# Side-chain replacements in a minibinder against a DUF1440 domain-containing protein

The target is a DUF1440 domain-containing protein from Actinomycetes.

Target sequence: MLKRAVWQGLVAGLAGAAVMTAAEKLEQRVTGRPDSHVPARVLARLTGMPEAPKRQPRWRNLAMHYGQGALVGVLRATMAQAGLRGPLASGMFTVVRLTSDQILENATGVGAPPQTWPRSELAVDVLHKSIYGFATGAVADALAARDGAGPGQRHAALRPGRRSDVGPLPRAAAHAVPVRRR

Starting binder sequence: GAYGQQASVLATALKKILEILIKDDLDADTGDEEKVERKKEELREIFYTLFVKFSKFQFHYYFN

Predicted structure:
């Protein structure tokens, strides 16, 4: 379970971060908002690195953005491996992602508390994290489904006369898919 | 602060999840399907608990 959660989660989280980045750039094209340097500042304060007020390397923002996306994606893949799949699971994951970001920003002192933000900034942040959470969830669920049964079910399938008691086969595969994809 | 308690909740949940995943990997070849399903159920309970606590925190913080 651990190796699958790590590999699948890194892939899903990177994919979700890429989708979120595309949504951010589209949103910035409409709103004109500048790029945020909060991720790089959070990283600098967590690691004790000096902040570079005039020359913040954009690679530091990218590294934190995609690194955090990949790492948090491991959590979503763990949910899928444990049987928490579909849009509801992705919604739960999004709440966890939103709250953990707020915890980290508050602990480092980089960002103002969310309740002091303009409502448009809060709405955009929730939108971006929701896009990440559902994109990451869709990829994680797809990867988990392609692996098939867990280790115990595969072990049972290798022994003649034994049957897995995991999940119904025909209905879950054929017609419940739309709930899982949302 | 308000976020301090939530940081502890998150850290505890992540530690438990990691411990379960490591233990599952060590036990993978036992063939005990019931043991595997119990570990998955433990993971689901951790995620539900984390979601409920963080949702309550968000509601409390914005409505009170």
């Amino acid at each position: 379970m651990l190796k699958r959660a790590v590999w699948q989660g890194l892939v899903a989280g990177l994919a979700g971060a890429a989708v979120m980045t595309a949504a951010e750039k589209l949103e910035q094209r409409v709103t004109g908002r500048p790029d945020s340097h909060v991720p790089a500042r959070v990283l600098a304060r967590l690691t004790g690195m000096p902040e570079a007020p005039k020359r913040q390397p954009r690679w530091r923002n990218l590294a934190m953005h995609y690194g955090q996306g990949a790492l948090v994606g491991v959590l979503r893949a763990t949910m899928a491996q444990a049987g928490l799949r579909g849009p509801l699971a992705s919604g739960m994951f999004t709440v966890v992602r939103l709250t953990s970001d707020q915890i980290l920003e508050n602990a480092t002192g980089v960002g103002a508390p969310p309740q002091t933000w303009p409502r448009s900034e809060l709405a955009v942040d929730v939108l971006h994290k929701s896009i990440y959470g559902f994109a990451t969830g869709a990829v994680a669920d797809a990867l988990a489904a392609r692996d098939g049964a867990g280790p115990g079910q595969r072990h049972a399938a290798l022994r003649p006369g034994r049957r897995s008691d995991v999940g119904p086969l025909p209905r879950a595969a054929a017609h419940a898919v739309p709930v899982r994809r949302r | 602060g308000a976020y301090g308690q939530q940081a502890s909740v998150l850290a505890t949940a992540l530690k438990k999840i990691l411990e379960i995943l490591i233990k599952d990997d060590l036990d993978a070849d036992t063939g005990d399907e019931e043991k595997v399903e119990r570990k998955k159920e433990e993971l689901r309970e951790i995620f539900y608990t984390l979601f409920v606590k963080f949702s309550k925190f968000q509601f409390h913080y914005y409505f009170n």

All structures and changes in binding described here are computational predictions, not measurements.

## Round 1: tyrosine in place of Lys39

Lys39, in the binder's second helix, has no steady contact with the target. With tyrosine there, predicted affinity rises, and this variant becomes the baseline. Tyr39 only grazes target Met1, while binder Asp25 gains contact with target Leu2 and binder Tyr61 forms a backbone hydrogen bond to target Gln115. The benefit may therefore be indirect.

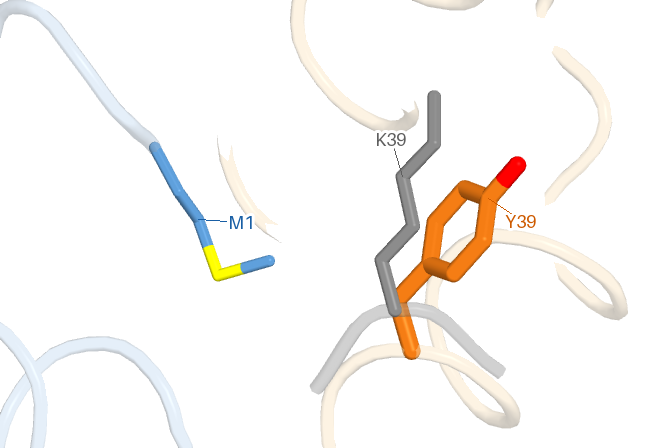
Tyrosine (orange) in place of Lys39 (gray), with target Met1 in blue. These views use one predicted model apiece and draw its polar contacts as dashes; the text goes by what most predictions agree on, which may be fewer bonds.

## Round 2: alanine in place of Gln6, leucine in place of Gln58

Gln6, in the first helix, rests against target Ile103; Gln58, in the second, hydrogen-bonds to target Thr99 and Gln102. The double replacement comes out ahead in the prediction and is carried forward.

Ala6 still touches Ile103, and Leu58 exchanges the hydrogen bonds for packing against target Val95, Leu98 and Thr99. Binder Phe57 and Tyr62 gain contacts with target Thr99 and Val126, respectively. Leucine plausibly suits this largely nonpolar patch, although this round cannot separate the two replacements.

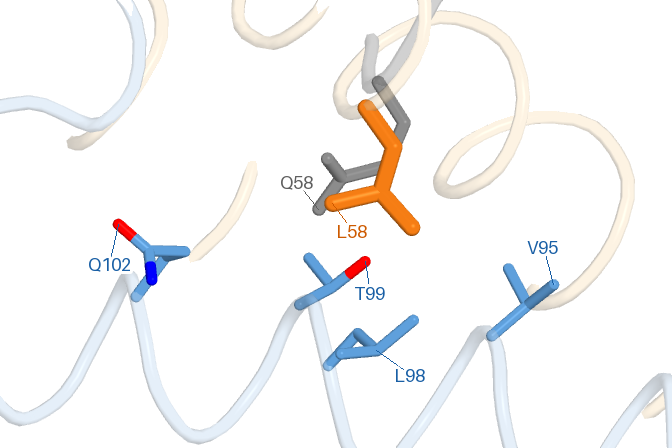
Leucine in place of Gln58, with target Val95, Leu98, Thr99 and Gln102.

## Round 3: tyrosine in place of Phe47

Binder Phe47 lies among target Leu75, Thr78, Met79 and Leu84. Adding a hydroxyl weakens the modelled interaction, so phenylalanine stays. Tyr47 keeps these neighbours and hydrogen-bonds to Thr78 and the Leu75 backbone. The new bonds probably fail to repay the cost of stripping water from a polar group in such greasy surroundings.

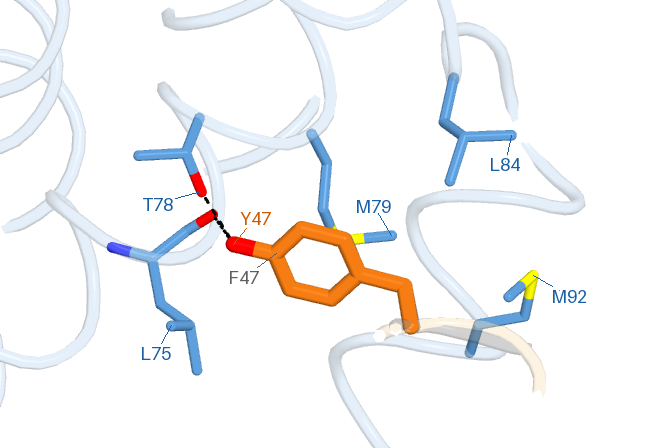
Tyrosine in place of Phe47, with target Leu75, Thr78, Met79 and Leu84.

## Round 4: histidine in place of Phe54

Phe54, in the second helix, contacts target Val96 and Thr99. Histidine leaves predicted affinity about the same and is not adopted. His54 retains only Thr99, but binder Leu50 now meets Val96 and binder Ala7 meets target Ile103, which may compensate for the smaller, more polar ring.

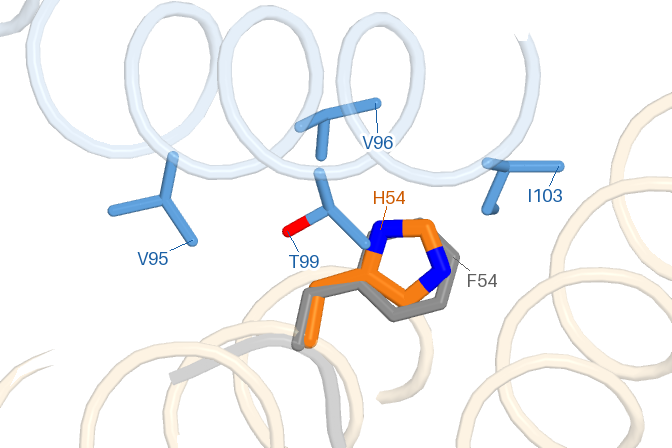
Histidine in place of Phe54, with target Val95, Val96, Thr99 and Ile103.

## Round 5: asparagine in place of Asp25, tyrosine in place of Phe54

In the baseline, Asp25 touches target Leu2, and Phe54 covers target Val96 and Thr99. Together the replacements are expected to reduce affinity greatly, and neither is kept.

Asn25 is left with only a marginal contact with Leu2. Tyr54 keeps the old ring's partners and reaches target Ile103, which binder Leu10 no longer touches. The lost charge, the added hydroxyl or both could be responsible.

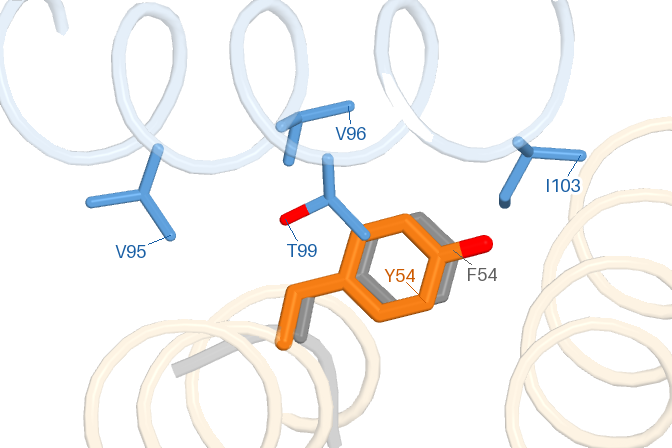
Tyrosine in place of Phe54, with target Val95, Val96, Thr99 and Ile103.

## Round 6: leucine in place of Phe51

Binder Phe51 sits against target Met92 and Val95. The leucine variant comes out roughly level in the prediction, so the baseline stands. Leu51 reaches both residues, suggesting that this site needs a hydrophobic side chain but not necessarily a ring.

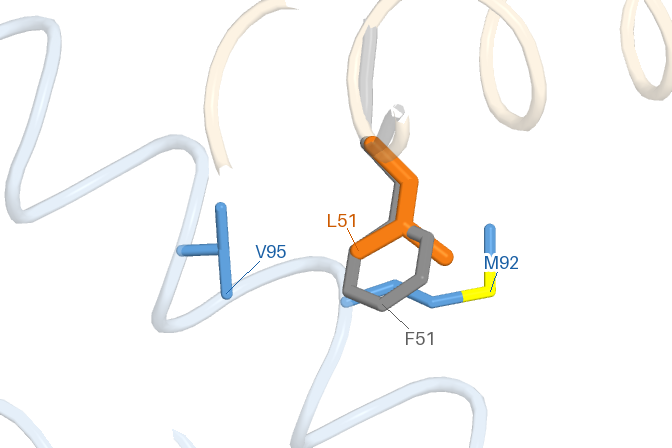
Leucine in place of Phe51, with target Met92 and Val95 and the earlier binder superimposed on the new pose.

## Round 7: valine in place of Glu33, isoleucine in place of Leu58

Binder Glu33 has no consistent target partner, whereas Leu58 contacts target Val95, Leu98 and Thr99. The modelled interaction is about as strong as before, and neither replacement is retained. Val33 also stays clear of the target. Ile58 keeps Leu98 and Thr99 but loses Val95, so a similarly sized aliphatic residue appears acceptable, unless the two changes offset each other.

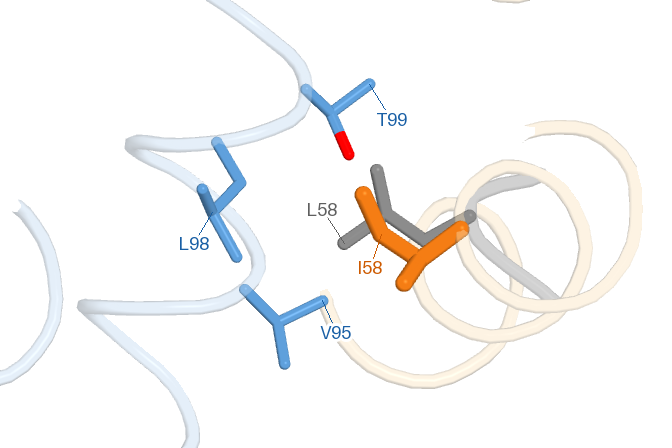
Isoleucine in place of Leu58, with target Val95, Leu98 and Thr99.

## Round 8: tyrosine in place of Arg44

Arg44, in the second helix, lies along target Ala82 and Leu84 and hydrogen-bonds to the Ala82 backbone. Tyrosine is predicted to destabilize the complex and is set aside. Tyr44 touches only Leu84, and binder Tyr48, a helical turn away, loses target Leu84 and Met92. The rigid ring may disturb its neighbour's packing.

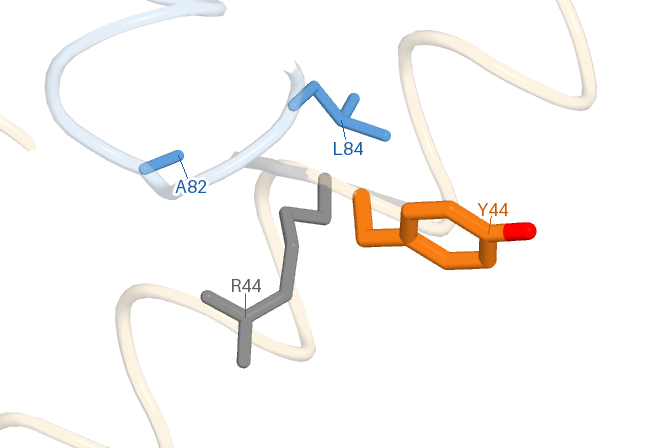
Tyrosine in place of Arg44, with target Ala82 and Leu84.

## Round 9: glutamine in place of Leu58

Leu58, which adjoins target Val95, Leu98 and Thr99, reverts to the starting residue while binder Ala6 remains. Predicted affinity falls, and the baseline keeps leucine.

Gln58 recovers its hydrogen bonds to target Thr99 and Gln102 but gives up the nonpolar packing. Binder Tyr62 also loses its contact with target Val126 and its backbone hydrogen bond to target Arg119. This comparison isolates position 58 and suggests that hydrophobic contact is worth more here than polar pairing.

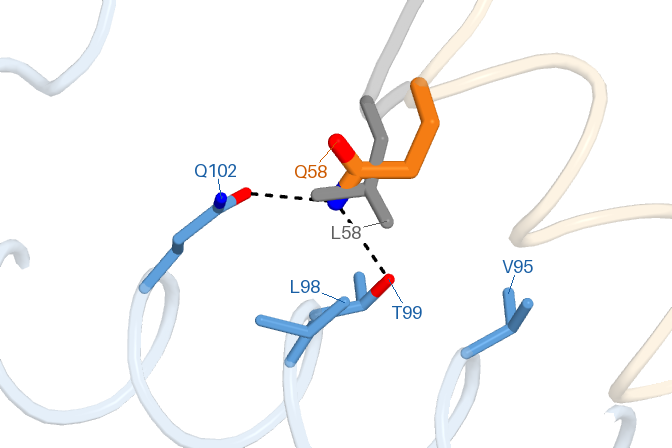
Glutamine in place of Leu58, with target Val95, Leu98, Thr99 and Gln102.

## Round 10: lysine in place of Arg44

Arg44 contacts target Ala82 and Leu84, with a hydrogen bond to the Ala82 backbone. Lysine brings no clear change in predicted affinity, and arginine remains. Like tyrosine, Lys44 touches only Leu84, yet binder Tyr48 keeps its contacts. The hydrogen bond thus seems dispensable, and a flexible, positively charged chain that leaves Tyr48 undisturbed may be enough.

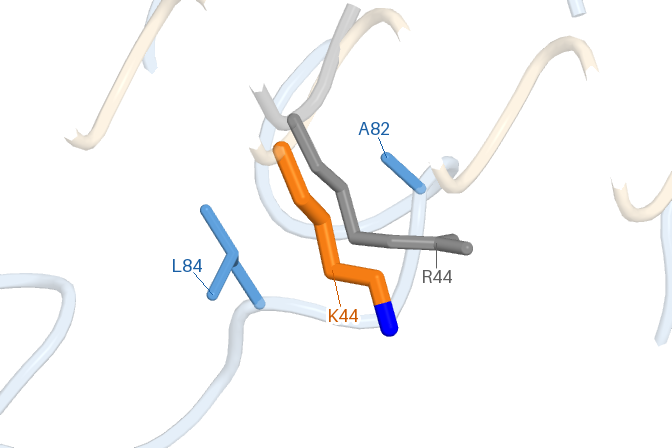
Lysine in place of Arg44, with target Ala82 and Leu84.

## Round 11: isoleucine in place of Leu26, valine in place of Phe54

Binder Leu26 makes no lasting target contact; Phe54 rests on target Val96 and Thr99. This pair comes out behind in the prediction and is dropped. Ile26 gains no partner and Val54 keeps both, so the contacts do not explain the decline. Valine's smaller surface and poorer helix-forming tendency could matter, but so could the change at position 26.

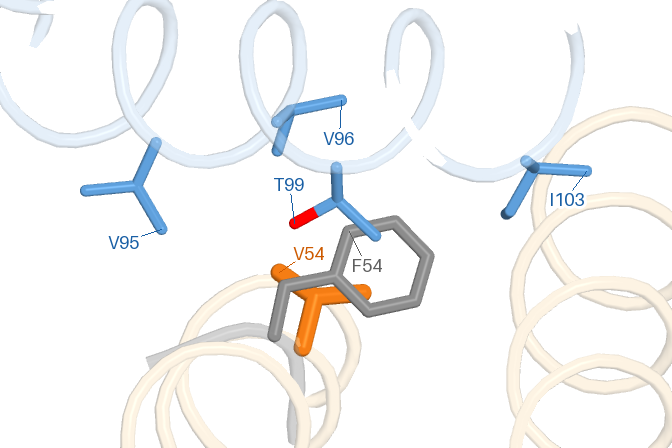
Valine in place of Phe54, with target Val95, Val96, Thr99 and Ile103.

## Round 12: tyrosine in place of Phe54

Phe54, over target Val96 and Thr99, now becomes tyrosine with binder Asp25 intact. The modelled interaction gets weaker, leaving the baseline unchanged.

Tyr54 holds both contacts, but binder Leu10 again loses target Ile103. Since histidine is tolerated, the extra length is a likelier cause than polarity alone. The larger decline in round 5 suggests that asparagine in place of Asp25 adds a penalty there.

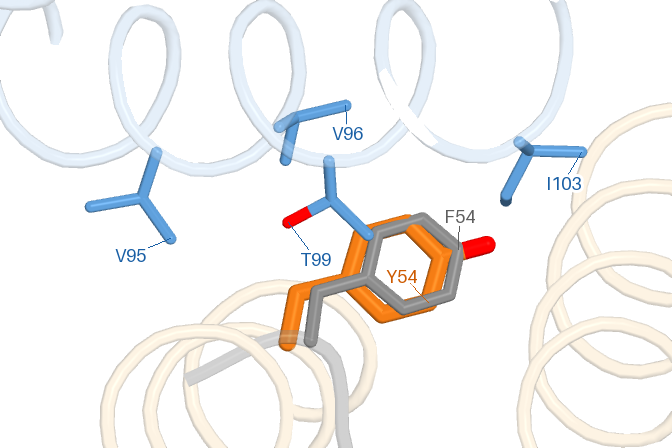
Tyrosine in place of Phe54, with target Val95, Val96, Thr99 and Ile103.

## Round 13: leucine in place of Tyr61

Near the binder's C-terminus, Tyr61 leans on target Gln115, and their backbones share a hydrogen bond. Leucine is predicted to stabilize the complex and joins the baseline. Leu61 contacts target Gln102 and Pro114 instead, while binder Leu58 loses target Thr99. The compact aliphatic side chain may fit better between the proline ring and the carbon chain of Gln102.

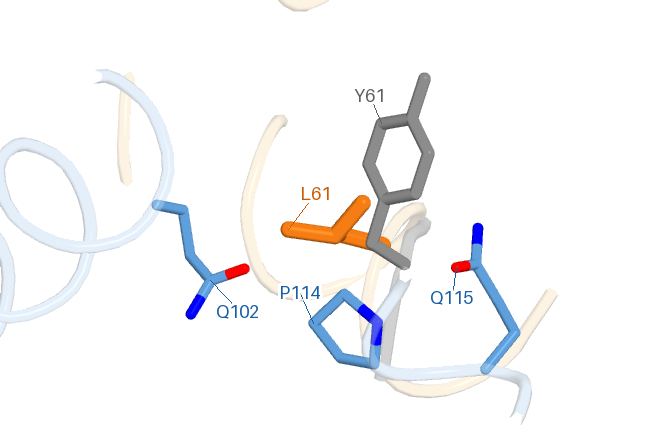
Leucine in place of Tyr61, with target Gln102, Pro114 and Gln115.

## Round 14: tyrosine in place of Ile17

Ile17, in the first helix, lightly brushes target Leu75 and Thr78. The replacement is expected to reduce affinity and is not kept.

Tyr17 packs against Thr78 and hydrogen-bonds to it, and binder Asp24 and Asp25 gain contacts near the target's N-terminus. However, binder Leu21 loses target Met1 and Thr78, and binder Leu10 loses target Ser100. The larger residue seems to shift the helix at the expense of existing packing.

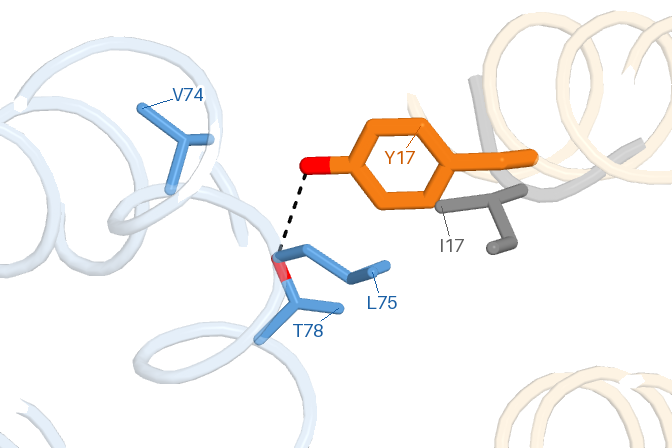
Tyrosine in place of Ile17, with target Val74, Leu75 and Thr78.

## Round 15: phenylalanine in place of Leu58

In the current baseline, Leu58 contacts target Val95 and Leu98. Predicted affinity falls sharply with phenylalanine, so leucine stays. Phe58 keeps only Leu98, and a new hydrogen bond from binder Tyr62 to target Asp125 does not make up the difference. The ring is probably too bulky or too flat for this site.

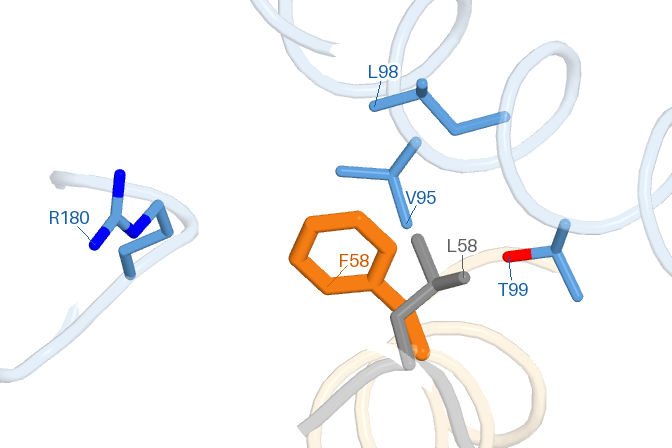
Phenylalanine in place of Leu58, with target Val95, Leu98, Thr99 and Arg180.

## The resulting design and what the predictions favor

The best design is the baseline from round 13, which comes out far ahead of the start in the prediction and has a confidently modelled interface. It carries alanine in place of Gln6, tyrosine in place of Lys39, and leucine in place of both Gln58 and Tyr61.

Final binder sequence: GAYGQAASVLATALKKILEILIKDDLDADTGDEEKVERYKEELREIFYTLFVKFSKFLFHLYFN

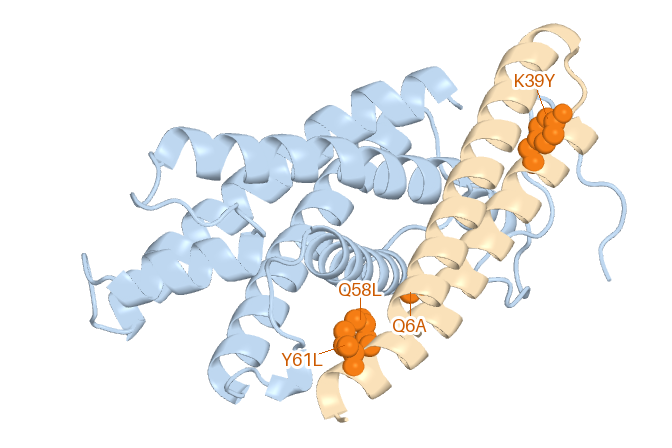
The final complex, with the target in pale blue, the binder in pale orange and side chains that differ from the start as orange spheres.

The predictions favor a mostly hydrophobic binding face, carried chiefly by the second helix. Phenylalanine suits position 47, against target Leu75, Met79 and Leu84. Position 51 accepts phenylalanine or leucine, and position 54 phenylalanine or histidine. Position 58 prefers a medium-sized aliphatic residue beside target Val95 and Leu98, position 61 favors leucine beside target Pro114, and position 44 takes arginine or lysine.

On the first helix, Leu10 covers target Ser100 and Ile103, while Leu21 and Asp24 engage the target's N-terminus. Binder Tyr39 and probably Asp25 are also favored, although neither has a firm contact in the final model.

The predictions disfavor tyrosine at positions 17, 44, 47 and 54, glutamine or phenylalanine at 58, and possibly valine at 54. At positions 17, 47 and 58 alike, they prefer a nonpolar side chain of suitable size to one that adds hydrogen bonds.